# Shaping a minibinder against an IS200-like transposase domain

The starting design is a 63-residue minibinder with two helices joined by a long, aspartate-rich loop. Its target is a transposase IS200-like domain-containing protein from Planctomycetota.

Target sequence: MNVEPLGYFITFTVYGTFLQGDARWWRSRENGVQPPQPLVQQWHRDRLNHKVILLDQLQRDAVEAEAERLAVFRHWKLWCVSARSNHVHVVLSANASSGRRIRDQIKANCTRVLRQRWPVFVDRPVWTVGGDWKCISEEDELEQVIVYVREAQDRKGRDCW

Starting design: QSEFLEFLEDQADYYKAALYIRSSSGSYSDDDDDDDDAAIEAEFAAFRRFAEKYGLLEELGLA

Modelled complex:
């Protein structure tokens, strides 16, 4: 019979395929030497030309808050959520749900919140279609994934020296 | 400048997680081509070479 996993590790990405699934950006810059300022300017221009909307800090906070709200509403145990400029990680446990449905519900509710507060998200995709999930069946693995997500977030923006 | 570096840190985190998810059984993706794992590995390799060229490996946690 169906054995329900201990948890799910879910990842979905911000809409903008040249930044997420297209290695050509990296390859076309690995062979030419450019100073940092022109590289940063190229990145900004390419982002604008491809209409990529990365999440700023307020938007990331809103995504994390909505994931927390939805988990309470659905009676899911949310272990952690990390929204970054270009993707979101979610680790949670849920009964009688599938990873696909959980991911889709989180994406849909975060889209609603983002569009309600920031008009730039209206009438366009917010997330790449789909996304990944992993069923976690062992408690040690669940703990390792939670630590990974929390430690990566703790290192972000910190300046030890 | 710092926005670009933050994006690179986020991209490195994405690749690490994506490779973890796709390296084990029990993972799922709506992109159903089996070449996705090889594509992610190739993307990461290109990203790492880019980061190495610009001296960013240690800052991005890829050293």
């Amino acid at each position: 019979m169906n054995v329900e996993p201990l948890g799910y590790f879910i990842t979905f990405t911000v809409y903008g395929t040249f930044l997420q699934g297209d290695a050509r950006w990296w390859r076309s810059r690995e062979n030419g030497v450019q100073p940092p300022q022109p590289l940063v300017q190229q990145w900004h221009r390419d982002r604008l030309n491809h209409k990529v909307i990365l999440l700023d800090q307020l938007q990331r906070d809103a995504v994390e808050a909505e994931a927390e709200r939805l988990a309470v509403f659905r009676h899911w145990k949310l272990w952690c959520v990390s929204a970054r400029s270009n993707h979101v990680h979610v680790v949670l446990s849920a009964n009688a749900s599938s990873g696909r449905r959980i991911r889709d519900q989180i994406k849909a509710n975060c889209t609603r919140v983002l569009r309600q507060r920031w008009p730039v998200f209206v009438d366009r995709p917010v997330w790449t279609v789909g996304g990944d999930w992993k069923c976690i069946s062992e408690e040690d693995e669940l703990e390792q994934v939670i630590v990974y997500v929390r430690e990566a977030q703790d290192r972000k923006g910190r300046d030890c020296w | 400048q710092s926005e670009f570096l933050e994006f690179l840190e986020d991209q490195a985190d994405y690749y690490k997680a994506a490779l973890y998810i796709r390296s084990s059984s029990g993972s799922y993706s709506d992109d159903d081509d089996d070449d996705d794992d090889a594509a992610i590995e190739a993307e990461f390799a290109a990203f790492r070479r880019f980061a190495e060229k610009y001296g960013l490996l240690e800052e991005l946690g890829l050293a």

The binder's first helix runs from a hydrophobic patch around target Trp26, past target His87, to the strands carrying target Phe9 and Lys134. The loop follows the strand edge, and the second helix returns to the patch.

All structures and mutation effects here come from computational prediction, not measurement. Each trial mutates the template, meaning the best design so far, and is compared with it.

## Along the first helix and opposite it

Trial 1. What do E6D, D10L and E43L do? Binder Glu6 and Asp10 form salt bridges with target Arg60 and Arg84 respectively, Asp10 also hydrogen-bonds to target Ser85, and Glu43 lies against target Gly21 to Ala23.

Result: Predicted affinity falls sharply, and no reliable pose emerges. Leucine cannot replace Asp10's polar bonds, a plausible cause, though the other mutations may contribute.

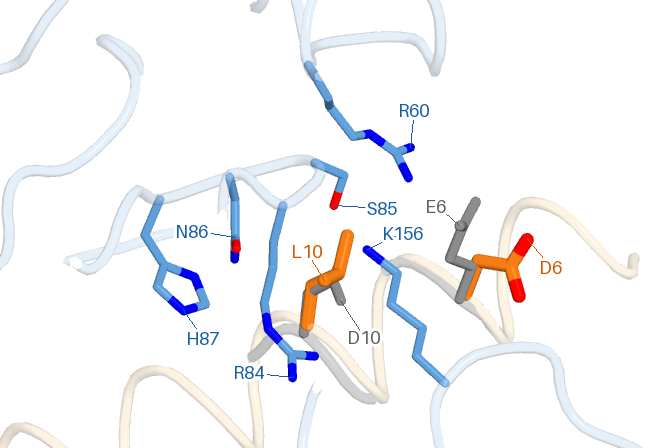
D10L and E6D laid onto the template's pose near target Arg60, Arg84 and Ser85, with old side chains gray, new ones orange and target residues blue. The close-ups each come from a single predicted structure, whose polar contacts are dashed; the text counts only contacts that most of the models share.

Trial 2. How do F7L, A42P and E43A fare? Binder Phe7 packs against target Leu19, Trp43, Leu54 and Asn86, Ala42 grazes target Arg27, and Glu43 hydrogen-bonds to the backbone of target Asp22.

Result: Predicted affinity holds about steady, and the template stays. The binder shifts, with Leu7 meeting target Phe18, Leu54 and Asn86, while Pro42 and Ala43 make only glancing contact. Glu43's hydrogen bond appears dispensable here.

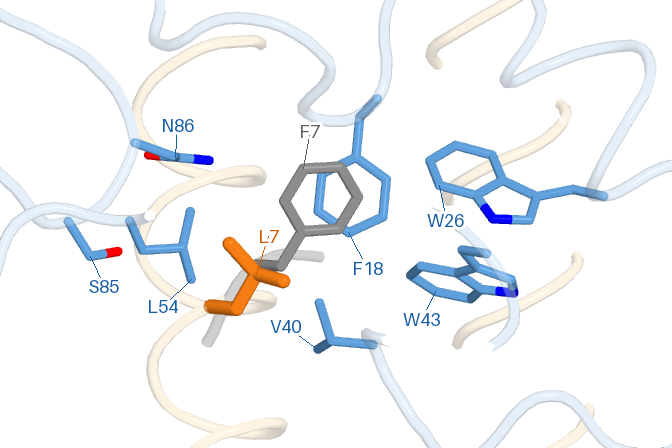
F7L among target Phe18, Trp43, Leu54 and Asn86.

Trial 3. What follows from A17S and D35P? Binder Ala17 rests on target Phe9, and Asp35 has no lasting partner.

Result: Predicted affinity rises, and both mutations enter the template. Ser17 still rests on Phe9, and Pro35 remains unengaged. Binder Asp13 gains packing on target Tyr148, and Tyr54 on target Val33 and Gln34, while the loop loses two backbone bonds. Proline may stiffen the loop, but the contacts give no clear explanation.

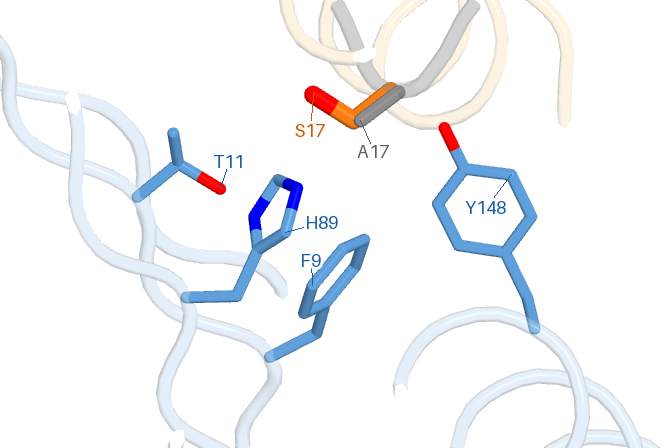
A17S beside target Phe9, Thr11 and Tyr148.

Trial 4. What about F4Y with E43Q? Binder Phe4 nestles among target Trp25, Leu39, Val40 and Trp43, and Glu43 now bonds to the backbone of target Gly21.

Result: Predicted affinity drops steeply. Tyr4 keeps only Val40, Gln43 moves to target Phe18 and Leu19, and binder Glu3 loses target Trp43 and Arg47. The helix tip seems less well seated in this design.

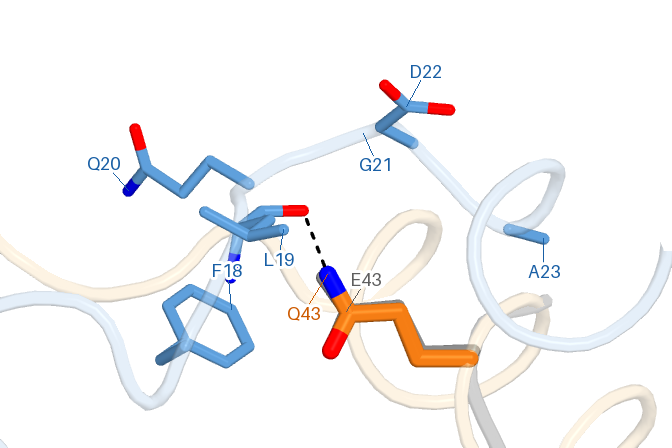
E43Q beside target Phe18, Leu19 and Gly21.

## Helix flanks and the strand edge

Trial 5. How does the design respond to E9L, R22N and K53E? Binder Glu9 brushes target Arg84, Arg22 pairs with target Asp132, and Lys53 packs against target Glu30 and bonds to its backbone.

Result: There is a large fall in predicted affinity, with no dependable pose. Asn22 cannot form the salt bridge, and Glu53 would put an acid beside an acid; either could be costly.

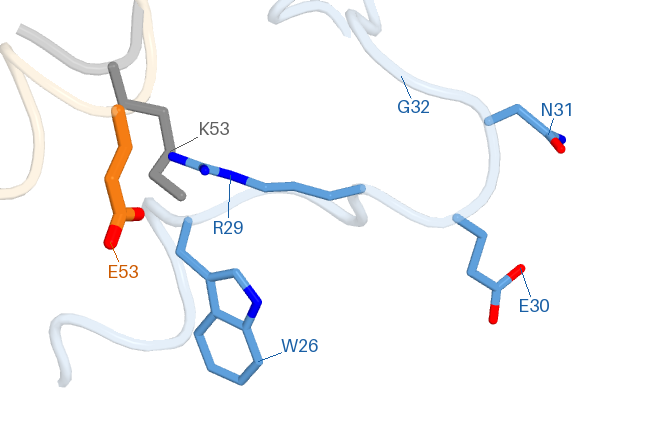
K53E near target Arg29, Glu30 and Asn31.

Trial 6. What happens with E9Q, Y14L and Y28W? Binder Glu9 skims target Arg84, Tyr14 covers target Thr11, Thr13 and His87, and Tyr28 leans on target Lys134.

Result: Predicted affinity decreases. Gln9 finds no steady partner, Leu14 keeps Thr13 and His87, and Trp28 only grazes target Cys135. Binder Asp13 gains a salt bridge to target Arg155 but loses its bonds to target His87 and His89, possibly a poor exchange.

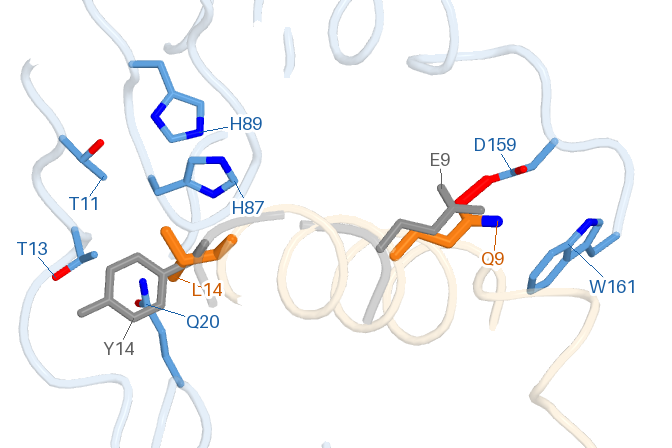
Y14L and E9Q with target Thr11, Thr13, His87 and Asp159.

Trial 7. Where do S17H and Y54N lead? Binder Ser17 sits on target Phe9, and Tyr54 spans target Val33, Gln34 and Leu39.

Result: Predicted affinity falls heavily, leaving the pose uncertain. Histidine may crowd a site that accommodates alanine and serine, and asparagine offers far less packing surface than tyrosine.

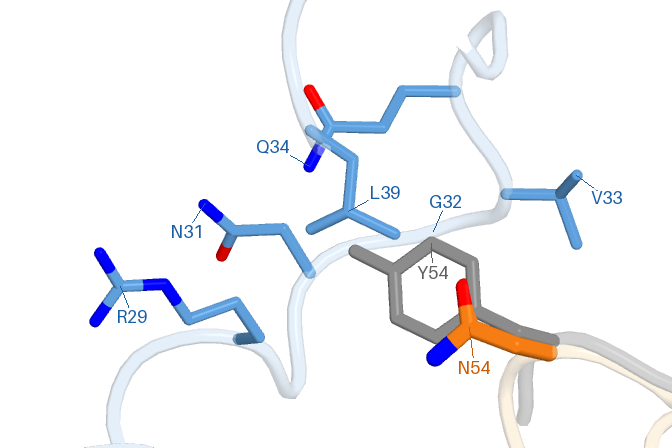
Y54N laid onto the template's pose near target Val33, Gln34 and Leu39.

Trial 8. What is the effect of E9F and S24G? Binder Glu9 lightly touches target Arg84, and Ser24 packs against target Lys134.

Result: Predicted affinity is essentially unchanged, so neither mutation is kept. Phe9 reaches target Ala152 and Arg155, while Gly24 all but leaves Lys134. The gain and loss may cancel, or both may be minor.

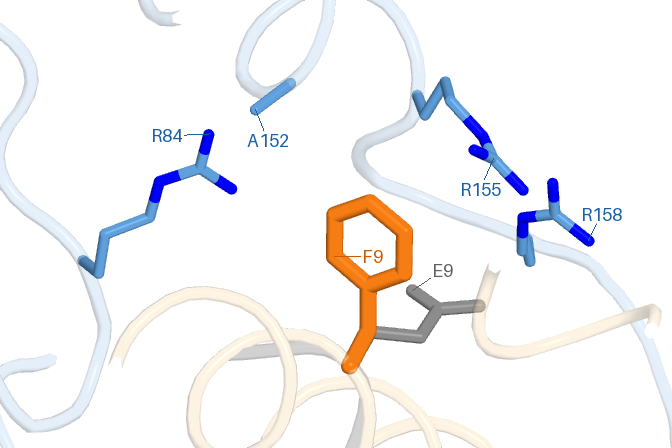
E9F beside target Arg84, Ala152 and Arg155.

## The Trp26 patch and its surroundings

Trial 9. What comes of F4H, G26L and E43D? Binder Phe4 contacts target Trp25, Leu39, Val40 and Trp43, Gly26 skims target Lys134, and Glu43 bonds to the backbone of target Gly21.

Result: Predicted affinity decreases greatly, and the binder has no convincing placement. Histidine may be too polar for Phe4's greasy surroundings, and leucine may restrict a loop that glycine leaves flexible.

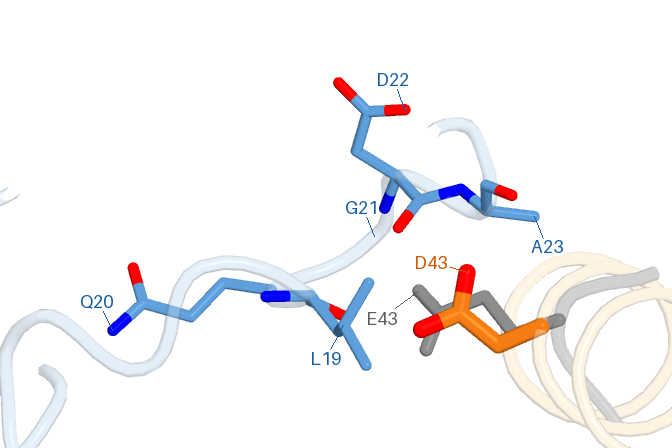
E43D laid onto the template's pose beside target Leu19, Gly21 and Asp22.

Trial 10. How do R22Q, Y28F and F50M play out? Binder Arg22 pairs with target Asp132, Tyr28 touches target Lys134, and Phe50 packs against target Trp25, Trp26, Arg29 and Leu39.

Result: The fall in predicted affinity is large. Gln22 has no steady partner, and Met50 retains only Trp26 and Leu39. Phe28 engages target Trp133 and Cys135, apparently too little to offset the lost salt bridge and thinner packing.

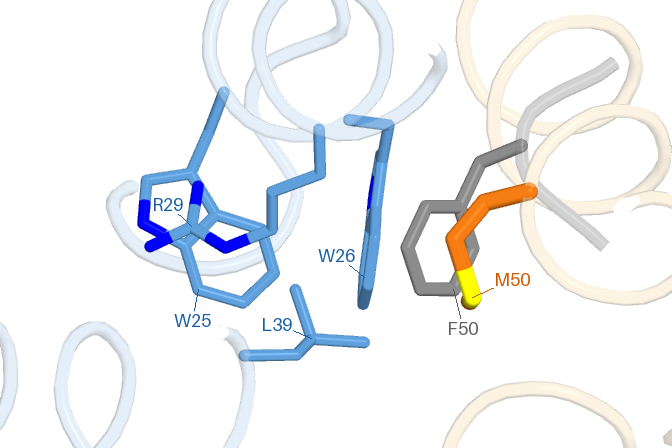
F50M against target Trp25, Trp26, Arg29 and Leu39.

Trial 11. What do F7L, A18S and F47M bring? Binder Phe7 meets target Trp43, Leu54 and Asn86, Ala18 grazes target Asp132, and Phe47 lies on target Trp26.

Result: Predicted affinity falls a long way, with no trustworthy pose. Since F7L was tolerated in trial 2, on the earlier template, suspicion leans toward the other mutations or the loss of two aromatic rings at once.

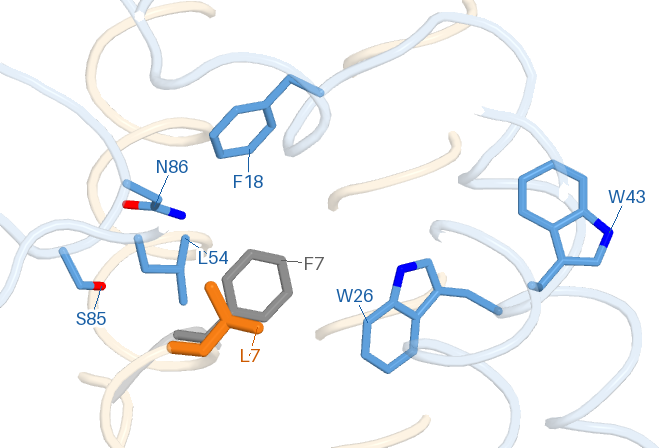
F7L near target Trp26, Trp43, Leu54 and Asn86.

Trial 12. What changes with L8I, A18P and R22K? Binder Leu8 packs against target Trp26, Ala18 is just within reach of target Asp132, and Arg22 forms a salt bridge with that aspartate.

Result: Again predicted affinity decreases sharply and the pose is unresolved. Proline probably disrupts the first helix, so this says little about whether lysine can replace Arg22.

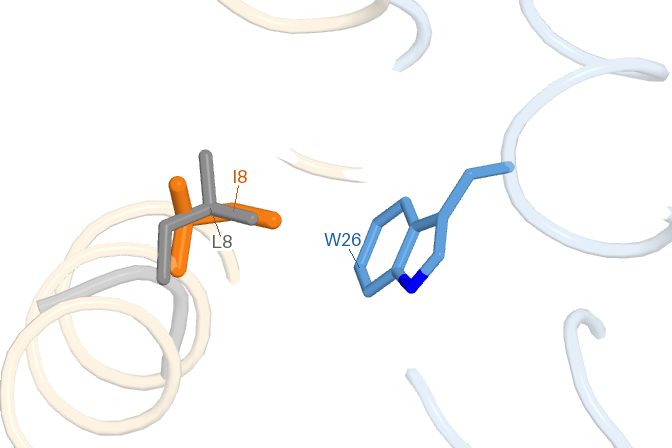
L8I next to target Trp26.

Trial 13. What follows Y15V, E43H and F47Y? Binder Tyr15 hydrogen-bonds to target Trp26, Phe47 packs on the same ring, and Glu43 bonds to the backbone of target Gly21.

Result: Predicted affinity drops far below the template's, and no clear pose forms. Valine cannot make Tyr15's bond, and Tyr47 adds a hydroxyl to a hydrophobic contact, so the grip on Trp26 may suffer twice.

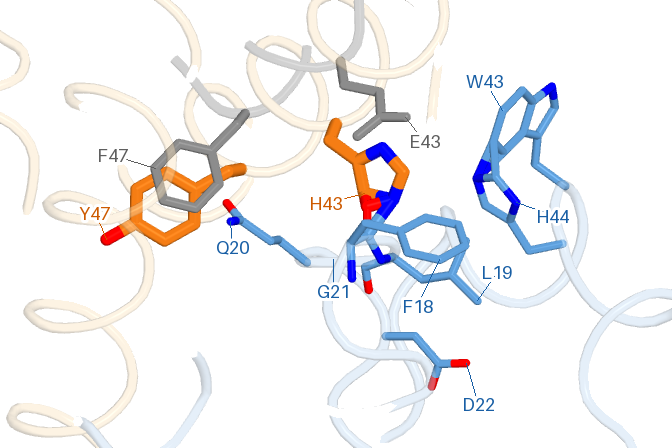
E43H and F47Y near target Phe18, Gly21, Asp22 and Trp43.

## From the His87 region to the interface rim

Trial 14. How do Y14L, S27P and E43Q fare together? Binder Tyr14 covers target Thr11, Thr13 and His87, Ser27 pairs backbone to backbone with target Cys135, and Glu43 bonds to the backbone of target Gly21.

Result: Predicted affinity increases, and all three mutations join the template. Leu14 keeps Thr13 and His87, Pro27 preserves the backbone pairing, and Gln43 keeps its bond while adding target Ala23. Proline may hold the loop in its bound shape. Y14L and E43Q each appeared in an unsuccessful trial, so their companions evidently matter.

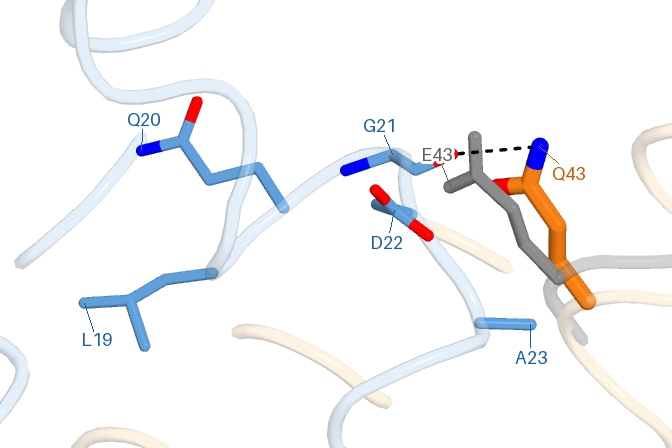
E43Q alongside target Gly21, Asp22 and Ala23.

Trial 15. What do E6K, L14V and A46L do? Binder Glu6 pairs with target Arg60, Leu14 touches target Thr13 and His87, and Ala46 brushes target Ala23, Trp26 and Arg27.

Result: Predicted affinity falls. Val14 adds target Phe18 and Leu46 packs on Trp26, but Lys6 only grazes target Trp161, and binder Glu3 and Phe4 lose target Trp43. Reversing the charge that faced Arg60 may loosen this end of the helix.

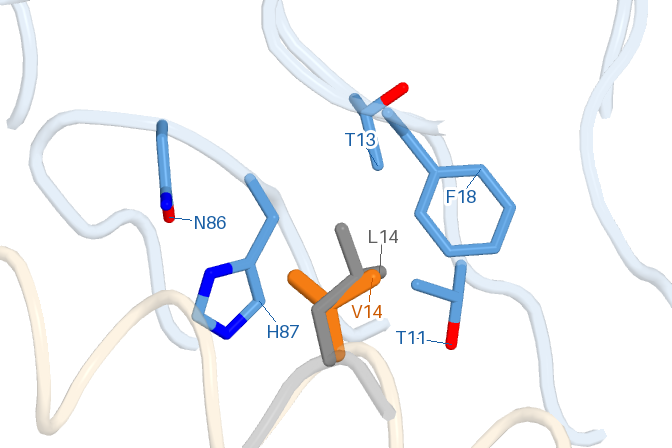
L14V among target Thr13, Phe18 and His87.

Trial 16. And E6K with F7M and Y54M? Binder Glu6 pairs with target Arg60, Phe7 contacts target Leu19, Trp43, Leu54 and Asn86, and Tyr54 packs on target Val33, Gln34 and Leu39, with hydrogen bonds to the nearby backbone.

Result: Predicted affinity decreases steeply, and the binder shifts. Lys6 settles on target Trp161, Met7 scarcely touches the target, and Met54 keeps only Val33. Losing two rings' packing along with the salt bridge is the likely cost.

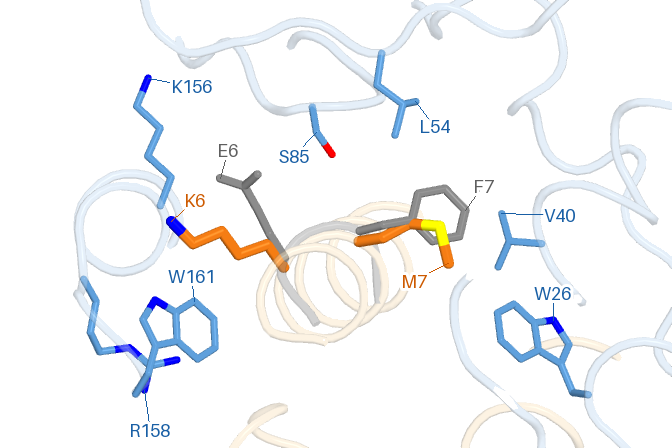
F7M and E6K with target Val40, Ser85 and Trp161.

Trial 17. What happens with Y20F and P27S? Binder Tyr20 packs on target Phe9, Glu141 and Val145 and hydrogen-bonds to Glu141, while Pro27 lies against target Cys135.

Result: Predicted affinity decreases. Phe20 merely brushes target Gln144, while Ser27 still contacts Cys135. The tyrosine hydroxyl probably holds the ring in place, although the loss of proline may also count.

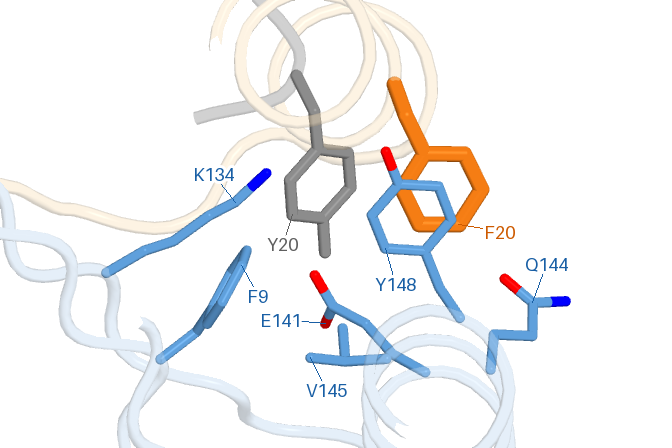
Y20F near target Phe9, Glu141, Gln144 and Val145.

Trial 18. How does the design respond to F4Y, E9R and I40V? Binder Phe4 sits among target Trp25, Leu39, Val40 and Trp43, Glu9 skims target Arg84 and Lys156, and Ile40 has no regular contact.

Result: Predicted affinity rises, and all three mutations are kept. In a shifted pose, Tyr4 packs on target Pro35 and Leu39 and bonds to the backbone of target Pro36. Arg9 forms a salt bridge with target Asp159, and binder Val40 meets target Phe18. The new pose may give tyrosine a hydrogen-bond partner it lacked in trial 4, though no mutation can be credited alone.

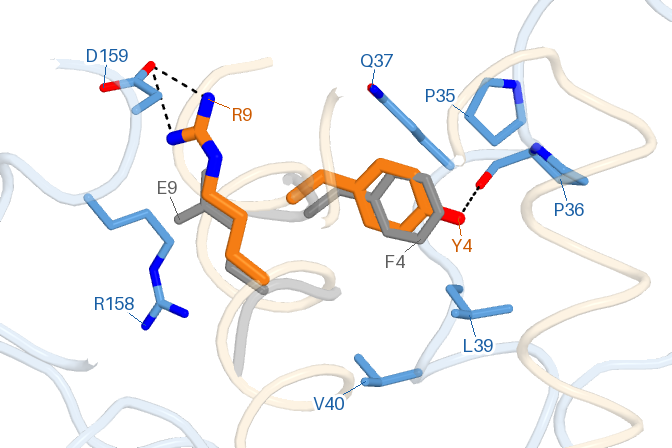
F4Y and E9R with target Pro35, Pro36, Leu39 and Asp159.

## The interface as a whole

The design from trial 18 is the best overall. It carries F4Y, E9R, Y14L, A17S, S27P, D35P, I40V and E43Q, with a confidently modelled interface and predicted affinity far above the start.

Final design: QSEYLEFLRDQADLYKSALYIRSSSGPYSDDDDDPDDAAVEAQFAAFRRFAEKYGLLEELGLA

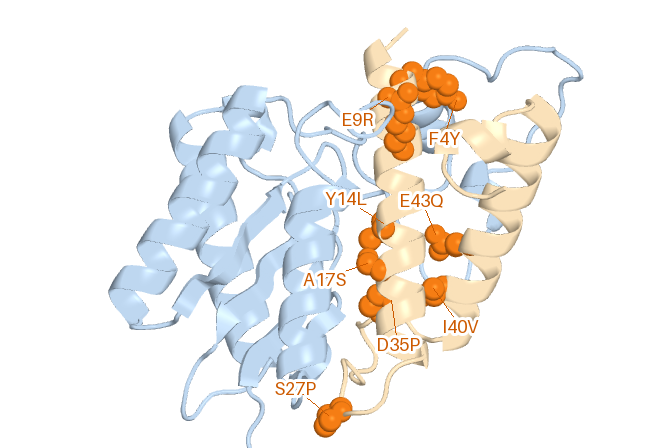
The whole final complex, with the target pale blue, the binder pale orange and side chains that differ from the start as orange spheres.

What does this target want from a binder? Every trial changes several residues, so preferences at single positions are inferences.

The predictions favor hydrophobic cover for target Trp26 and its neighbors, supplied by binder Phe7, Leu8, Tyr15, Phe47 and Phe50, with Tyr4 and Tyr54 packing and hydrogen-bonding at the rim. They also favor matched polar partners along the first helix: binder Glu6 for target Arg60, Asp10 for Ser85, Asp13 for His87 and His89, Tyr20 for Glu141, and Arg22 for Asp132.

The best design has a small side chain at binder position 17, leucine at 14, arginine at 9 and glutamine at 43, though 9, 14 and 43 seem to depend on context. Its loop, with prolines at 27 and 35, makes backbone bonds to target Trp133, Lys134 and Cys135.

The predictions argue against reversing the charge at binder position 6, removing it at 10 or 22, adding bulk at 17, placing proline in the middle of the first helix, and replacing the rings at 47, 50 or 54 with nonaromatic side chains.